# Fitting a nanobody to a Trm112 family protein

A lone lysine stands out in this binding site, which is otherwise made largely of acidic and hydrophobic residues. The site spreads over strands and loops of a Trm112 family protein from Candidatus Nitrosotalea sp. TS, with the lysine on a neighboring helix. The binder is a nanobody (VHH).

Target sequence, possibly one domain of the protein: MEILACPIDKHFPLDIFEVLSKEDVISEGAIFCSKCSRFYPIIDEIPIMLPDELRDKNQEMEFLKKYKDKLPEKIVSKGTPWHL

Starting nanobody: EVQLVESGGGLVQAGGSLRLSCAASGRTISTYTMGWFRQAPGKERTFVARILASDGDTYYADSVKGRFTISRDNAKNTVYLQMNSLKPEDTAIYYCAAIQFDYDNKLRYYWGQGTQVTVSS

Structure prediction before any mutation:
Amino acid sequence: MEILACPIDKHFPLDIFEVLSKEDVISEGAIFCSKCSRFYPIIDEIPIMLPDELRDKNQEMEFLKKYKDKLPEKIVSKGTPWHL
Amino acid sequence: EVQLVESGGGLVQAGGSLRLSCAASGRTISTYTMGWFRQAPGKERTFVARILASDGDTYYADSVKGRFTISRDNAKNTVYLQMNSLKPEDTAIYYCAAIQFDYDNKLRYYWGQGTQVTVSS
Repeated sequence: MEILACPIDKHFPLDIFEVLSKEDVISEGAIFCSKCSRFYPIIDEIPIMLPDELRDKNQEMEFLKKYKDKLPEKIVSKGTPWHL
Repeated sequence: EVQLVESGGGLVQAGGSLRLSCAASGRTISTYTMGWFRQAPGKERTFVARILASDGDTYYADSVKGRFTISRDNAKNTVYLQMNSLKPEDTAIYYCAAIQFDYDNKLRYYWGQGTQVTVSS
């Protein structure tokens, strides 16, 4: 019922990486599709599961800089659509 | 909802080994990132190990690397934590966790009840 699939290629399961949680909810983190190497940030409890053209590159680059030491290299250094 | 029941805890001497099990029901674990956390007396719950849903890649806290191994048996809907070379500082309640995407479109931890591990010197 609550299947979380990549919005681009429909792949599941997706990988989840927590950075912060509050009351058992992940408030900051990242979702990763191992098929296409796209990541999707979780910001203020909201997973940004959108096509690239609807995403804010500047906001997400700042997100990656902020959490570069908490997220895996496959997201921070090698992720799609952009990385550090 | 996923329901998680841990087992396999107990009293063991330093240098010993234990294998914890986390039996899942209600949902299959093959689509979830699963993990183990622990809570020492008077401390907050801390991360121990994580196993990814996609390819089974594993991640460990520095304090347990090389000694603990997380694994998954999807046919039994069960996650394991093999704990070797145990130390007194590993004494804690160990919790199994799953991350689920809930009806409110948030990602949430679901916890088991915990199993006690006590390592005597």

Residues are numbered sequentially along each chain, not by an antibody scheme. The lysine is target K74. At the start, the binder's CDR1 and CDR2 loops meet target F12, P13, D15 and F17. Its CDR3 covers a hydrophobic patch of target L4, I16, I26, I31 and I42 and reaches the acidic residues around it.

Each mutant is made from, and compared with, the best design so far, called the template. All structures and effects on binding are computed, so treat them as plausible guesses rather than measurements.

## 1. What does Y109->N do in CDR3?

The mutant ranks about the same, and the template stays. Asparagine keeps the tyrosine's hydrogen bond to target E18 and its backbone pairing with target D24, but gives up the ring's packing against both. That packing appears to add little.

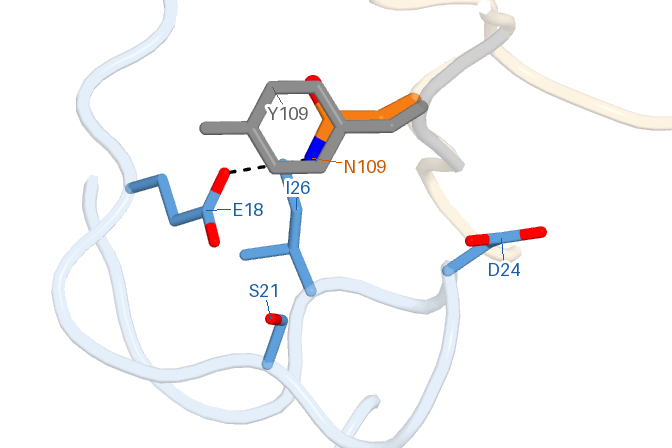
Y109->N near target E18, S21, D24 and I26, with the old side chain in gray, the new one in orange and target residues in blue. Only one of the repeated predictions is pictured each time, with dashes for its possible hydrogen bonds; a bond that most other predictions lack is treated as absent in the text.

## 2. How does Y103->F in CDR3 fare?

Predicted binding is essentially unchanged, so Y103 remains. Either ring rests against target E2. Phenylalanine is tyrosine without the hydroxyl, which suggests that this group is dispensable here.

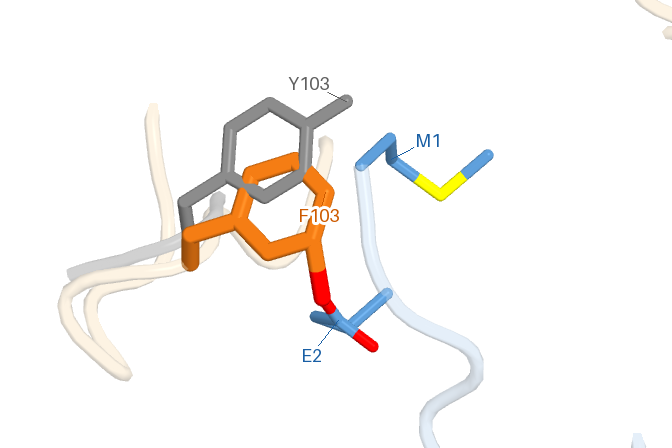
Y103->F beside target M1 and E2.

## 3. What happens when CDR3 takes F101->Y and Y103->T together?

The pair ranks level with the template and is not kept. Binder Y101 lies against target E2 and L4, as the phenylalanine does, and adds a backbone hydrogen bond with E2. The smaller T103 still meets target E2 and also touches M1. These extra contacts bring no evident net gain.

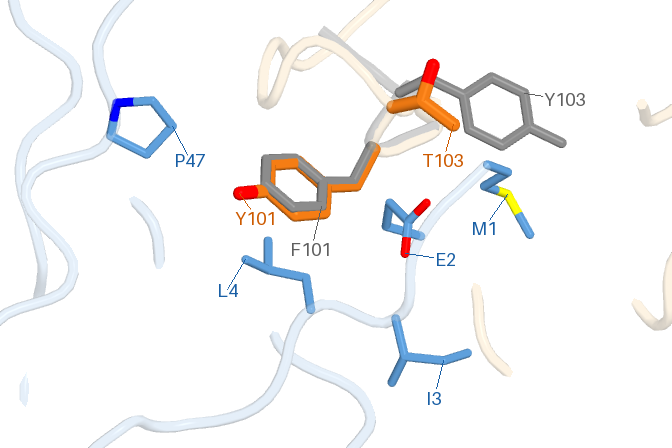
F101->Y and Y103->T with target M1, E2, I3, L4 and P47.

## 4. What comes of T31->A in CDR1 with L107->I in CDR3?

This mutant ranks lower and is dropped. Alanine loses the threonine's contact with target F12 and only grazes P13. Isoleucine keeps the backbone pairing with target I26 and most of the hydrophobic patch, but trades target L4 for P47.

Nearby, binder I99, K106 and R108 lose packing against target I26, E45 and D24 respectively, while binder Y109 gains it against I26. Isoleucine branches closer to the backbone than leucine and may seat the loop differently, though either substitution could be responsible.

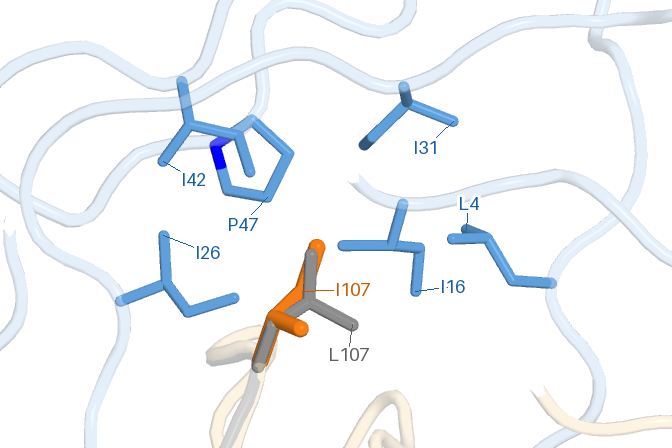
L107->I among target L4, I16, I26, I31, I42 and P47.

## 5. How do S30->K in CDR1 and L52->R in CDR2 affect the design?

They give a far poorer predicted binder, and the template stands. In the template, S30 just brushes target P13, while L52 lies against target D15 and F17. The mutant cannot be placed reliably on the target, so there are no new contacts to explain the drop. Adding positive charge opposite an acidic surface is evidently no guarantee of a better prediction.

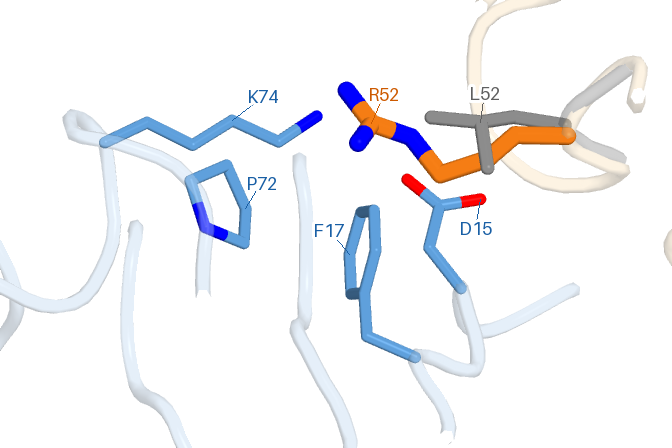
L52->R, overlaid on the earlier design's pose, near target D15, F17, P72 and K74.

## 6. Does Y103->N in CDR3 make a difference?

It makes no appreciable difference to the ranking, and Y103 stays. Asparagine hardly reaches target E2, where the tyrosine makes solid contact. An aromatic ring therefore seems optional at this position.

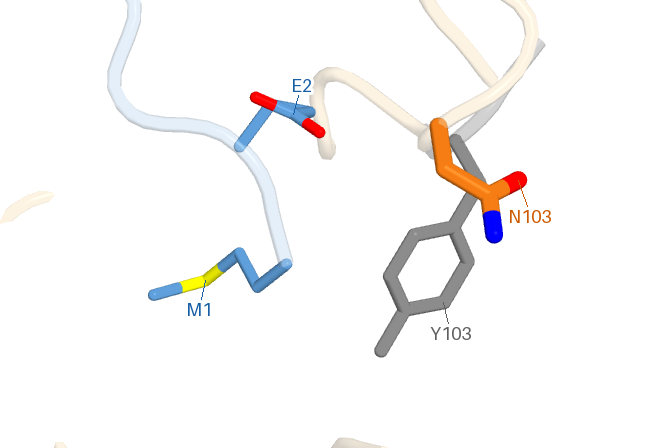
Y103->N beside target M1 and E2.

## 7. What follows from L52->N in CDR2 with Y109->K in CDR3?

The mutant ranks higher and becomes the template, carrying both substitutions forward. Binder N52 gives up the leucine's contact with target F17 but stays against D15 and now hydrogen-bonds to it. Binder K109 keeps the backbone pairing with target D24, forms a salt bridge with E18 in place of the tyrosine's hydrogen bond, and adds a hydrogen bond to S21. Binder T33 also gains contact with target I16.

Both new side chains offer suitable partners to acidic groups, and this mutant alone cannot divide the credit.

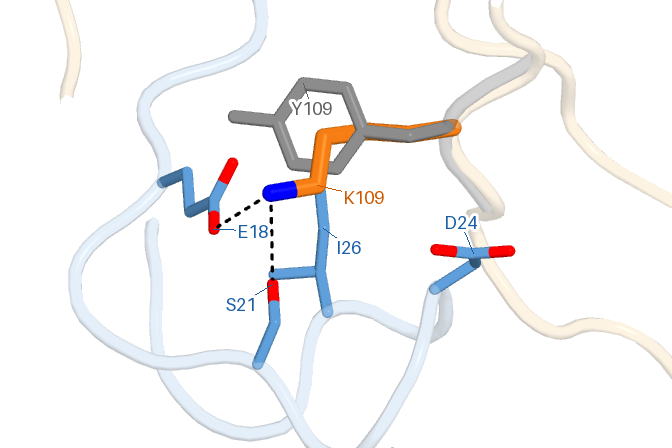
Y109->K with target E18, S21, D24 and I26.

## 8. Where do F101->L and K109->Y, both in CDR3, leave the design?

It ranks far lower, and neither is kept. Leucine still touches target L4 but loses the phenylalanine's packing against E2, along with the backbone hydrogen bond to E2 present in this template. Tyrosine merely leans on target D24, without the lysine's bonds to E18, S21 and the D24 backbone.

Binder Y32, T33 and R108 also lose contact with target M1, I16 and D24 respectively. Together, the substitutions appear to loosen the interface beyond their own positions.

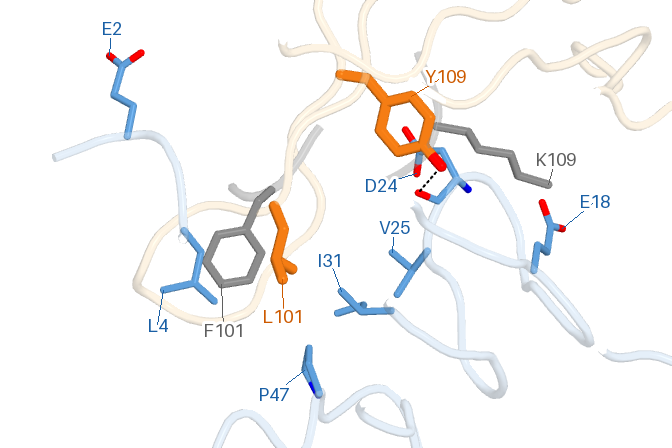
F101->L and K109->Y with target residues including E2, L4, E18 and D24.

## 9. What is the effect of D57->E in CDR2?

The ranking holds steady, so D57 remains. Both acids form a salt bridge with target K74. The flexible lysine can presumably accommodate either length of side chain.

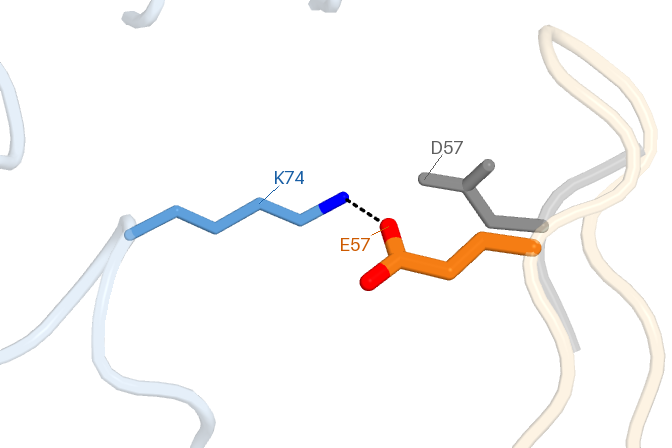
D57->E opposite target K74.

## 10. How does K109->Y in CDR3 fare alone?

It is expected to hurt binding, and K109 stays. Tyrosine hydrogen-bonds to target E18, keeps the backbone pairing with D24 and lies against E18, D24 and I26, while binder R108 gains contact with target V25. Lost are the salt bridge to E18 and the hydrogen bond to S21.

Since asparagine and tyrosine rank alike in mutant 1, lysine's charge and reach probably matter more than packing. The drop is smaller than in mutant 8, which suggests that F101->L contributes to that loss.

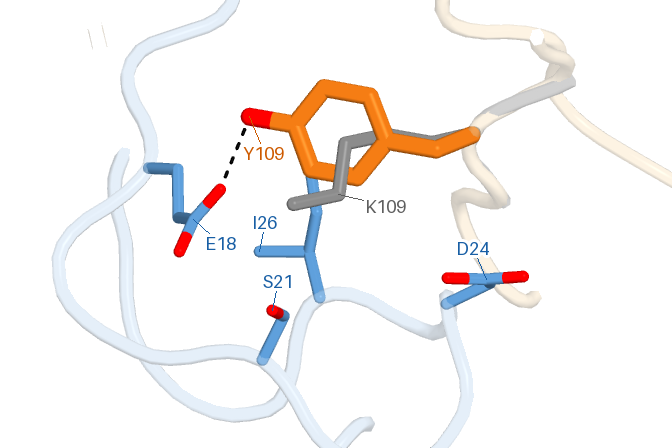
K109->Y near target E18, S21, D24 and I26.

## 11. What does S54->Y do in CDR2?

The mutant is a comparable predicted binder and is not adopted. The serine's side-chain hydrogen bonds to target D15 and S34 give way to ring contacts with target H11, P13 and S34, while the backbone hydrogen bond to D15 survives. There is room for bulk here, and the new packing may offset the lost bonds.

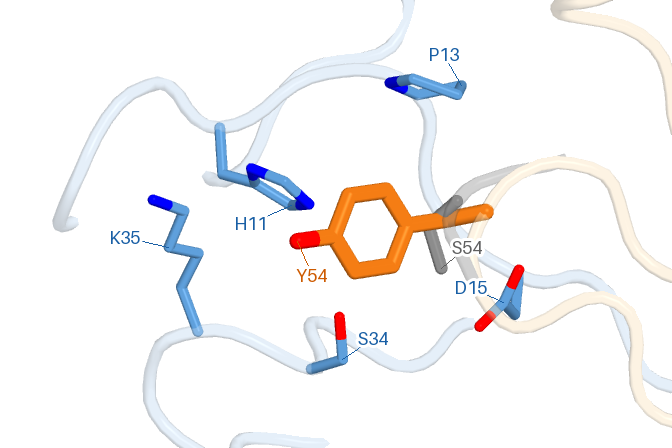
S54->Y among target H11, P13, D15, S34 and K35.

## 12. What does S54->G do at the same position?

It makes a better predicted binder, and G54 enters the template. Glycine also gives up the serine's side-chain bonds and keeps the backbone bond to target D15, but now its neighbors gain contacts. Binder N52 hydrogen-bonds to the backbone of target I16, and binder D55 settles against target D15 and bonds to it through its own backbone.

Glycine allows backbone angles that are difficult for other residues, which may let the loop wrap more closely around D15.

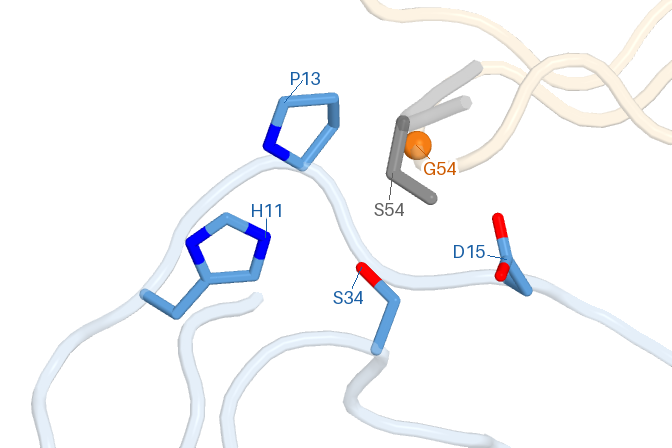
S54->G with target H11, P13, D15 and S34.

## 13. How does the design respond to D55->S in CDR2?

It ranks higher, and S55 is carried forward. Binder D55 forms a salt bridge with target K74, but also holds its negative charge close to target D15. Serine keeps the backbone hydrogen bond to D15 and adds one from its hydroxyl. Replacing repulsion with a hydrogen bond seems to outweigh the lost salt bridge.

Elsewhere, binder W111 gains packing against target D24, and binder Y32 parts from target M1.

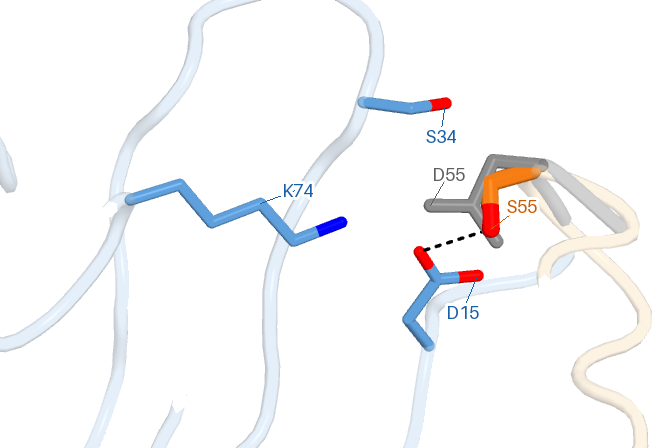
D55->S near target D15, S34 and K74.

## 14. Does I99->L in CDR3 change the prediction?

Yes, the mutant ranks lower, so I99 stays. Both isomers touch target I16 and I26, and those contacts do not explain the result. The losses lie elsewhere, between binder T31 and target P13 and between binder L107 and target I42. The different branching may shift how the nanobody sits.

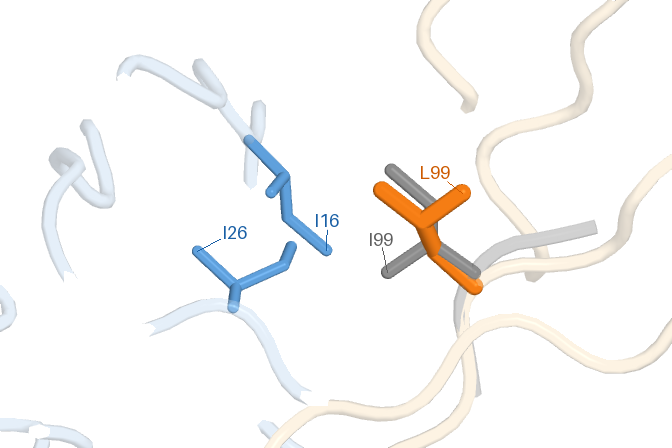
I99->L against target I16 and I26.

## 15. What comes of R108->W in CDR3?

The substitution is expected to hurt greatly and is discarded. Arginine lies along target D24 and V25, whereas the tryptophan mutant has no dependable modelled position on the target. A rigid, neutral ring may suit this acidic edge less well than a flexible, positive chain, but no contacts are available to confirm it.

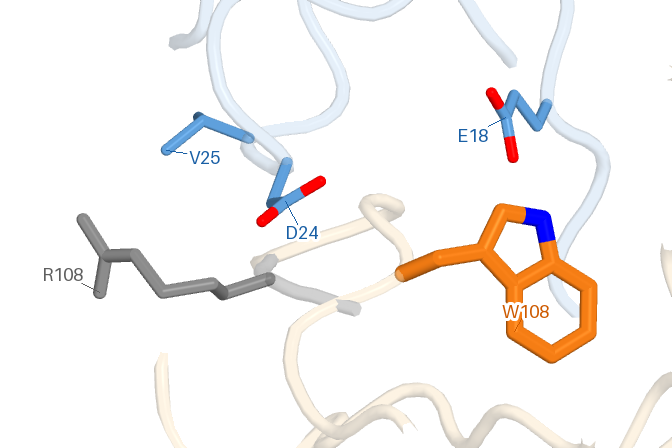
R108->W, overlaid on the earlier design's pose, with target E18, D24 and V25.

## 16. What happens with N52->L in CDR2 and K109->Y in CDR3?

Restoring these starting residues gives a much poorer predicted binder, and the template stands. Leucine regains target F17, but its side chain cannot make the asparagine's hydrogen bond to the I16 backbone. Tyrosine again replaces the salt bridge to target E18 with a hydrogen bond and loses S21. Binder T31 and T33 also come away from target P13 and I16.

The fall exceeds that of K109->Y alone, hinting that N52 matters too, although the templates differ.

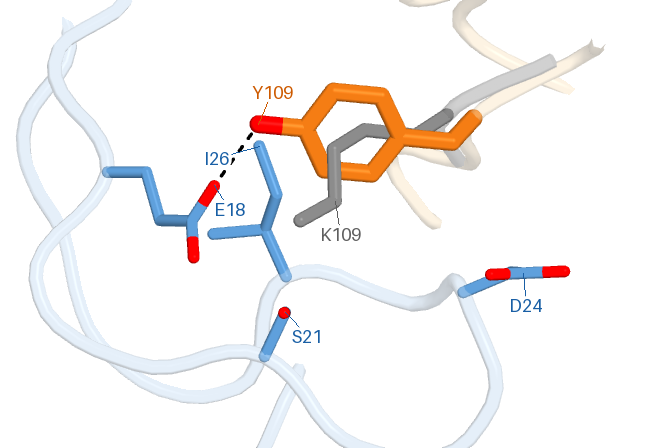
K109->Y beside target E18, S21, D24 and I26.

## 17. How does S55->R in CDR2 fare?

It ranks far lower, and S55 remains. Arginine forms a salt bridge with target D15 but brings its positive charge near target K74. The serine's hydrogen bonds to D15 disappear, as do those from binder G54 to D15 and from binder N52 to target I16. Binder T31 loses target P13, while binder Y32 regains target M1.

Position 55 lies near opposite charges, so aspartate and arginine each attract one and repel the other. A small, neutral residue plausibly avoids that conflict.

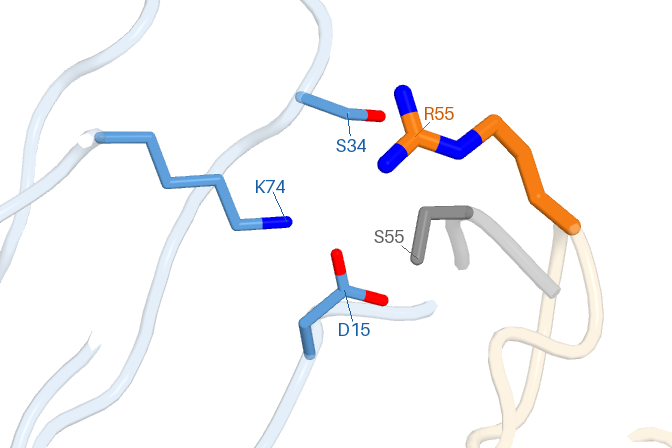
S55->R with target D15, S34 and K74.

## 18. What is the effect of G54->N in CDR2?

The mutant is a poorer predicted binder, so G54 stays. Asparagine hydrogen-bonds to target H11 and S34 and touches H11 and P13, and binder Y32 picks up target M1. However, the backbone hydrogen bond from position 54 to target D15 is lost. Serine, tyrosine and glycine all make that bond, which may be worth more than the added contacts.

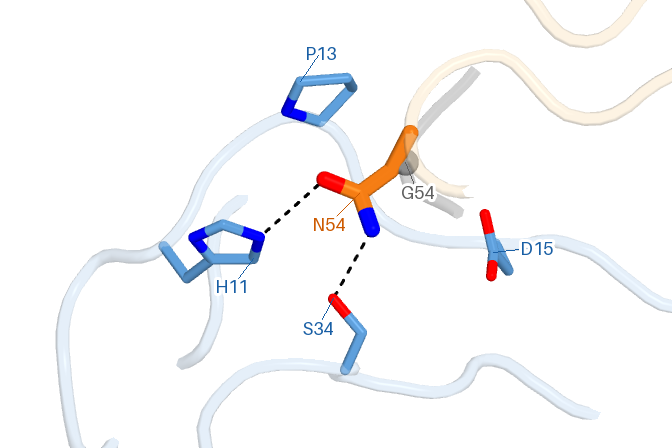
G54->N among target H11, P13, D15 and S34.

## 19. What does L107->M do in CDR3?

It is expected to hurt and is not kept. Methionine preserves the backbone pairing with target I26 and the contacts with L4, I16, I26 and I42, but misses I31. Binder W111 loses packing against target D24, while binder R50 gains it against target F17. Leucine's forked tip probably fills the patch better than an unbranched chain.

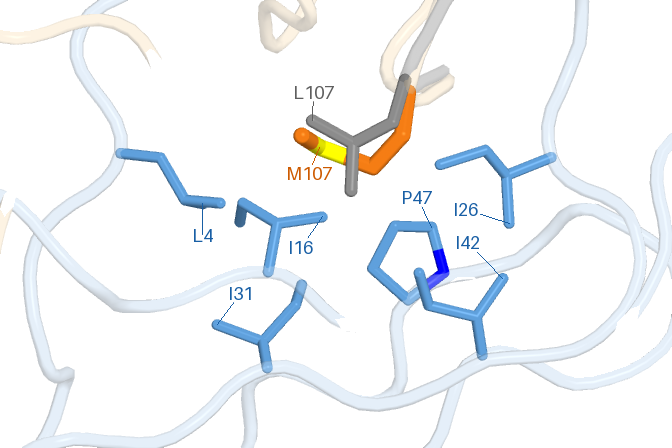
L107->M among target L4, I16, I26, I31, I42 and P47.

## The resulting design and what the target wants

The best design overall is mutant 13, which carries L52->N, S54->G, D55->S and Y109->K. It ranks far higher than the starting nanobody, and its interface is predicted with confidence.

Final nanobody: EVQLVESGGGLVQAGGSLRLSCAASGRTISTYTMGWFRQAPGKERTFVARINAGSGDTYYADSVKGRFTISRDNAKNTVYLQMNSLKPEDTAIYYCAAIQFDYDNKLRKYWGQGTQVTVSS

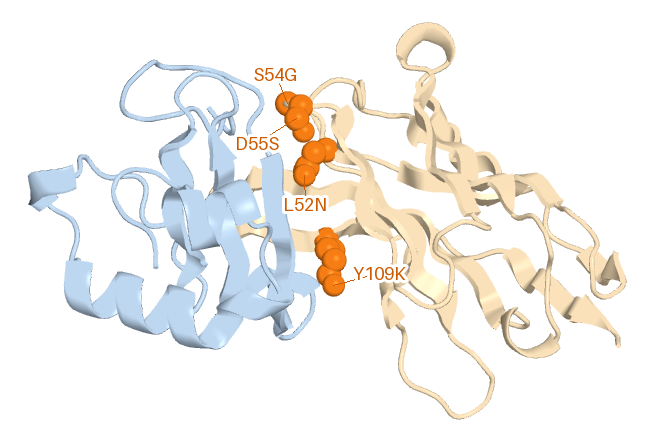
The whole final complex, with the target in pale blue, the binder in pale orange and the side chains that differ from the start as orange spheres.

In CDR2, the predictions favor a close fit of neutral hydrogen-bond donors around target D15. Binder N52 bonds to the backbone of target I16, G54 appears to give the loop freedom to settle, and S55 meets D15 with both backbone and hydroxyl. Either acid at binder position 57 can pair with target K74.

In CDR3, they favor specific hydrophobic shapes: isoleucine at 99 against target I16 and I26, leucine at 107 across the hydrophobic patch, and probably an aromatic ring at 101 over target E2 and L4. At the acidic edge, they favor keeping binder R108 and placing lysine at 109 to reach target E18 and S21. The backbones of 107 and 109 pair with target I26 and D24, while binder position 103 tolerates varied side chains.

The predictions argue against a charge of either sign at binder position 55, tryptophan at 108, and even the conservative swaps tried at 99 and 107. They also disfavor new side-chain contacts that come at the cost of the binder's backbone hydrogen bonds to target D15.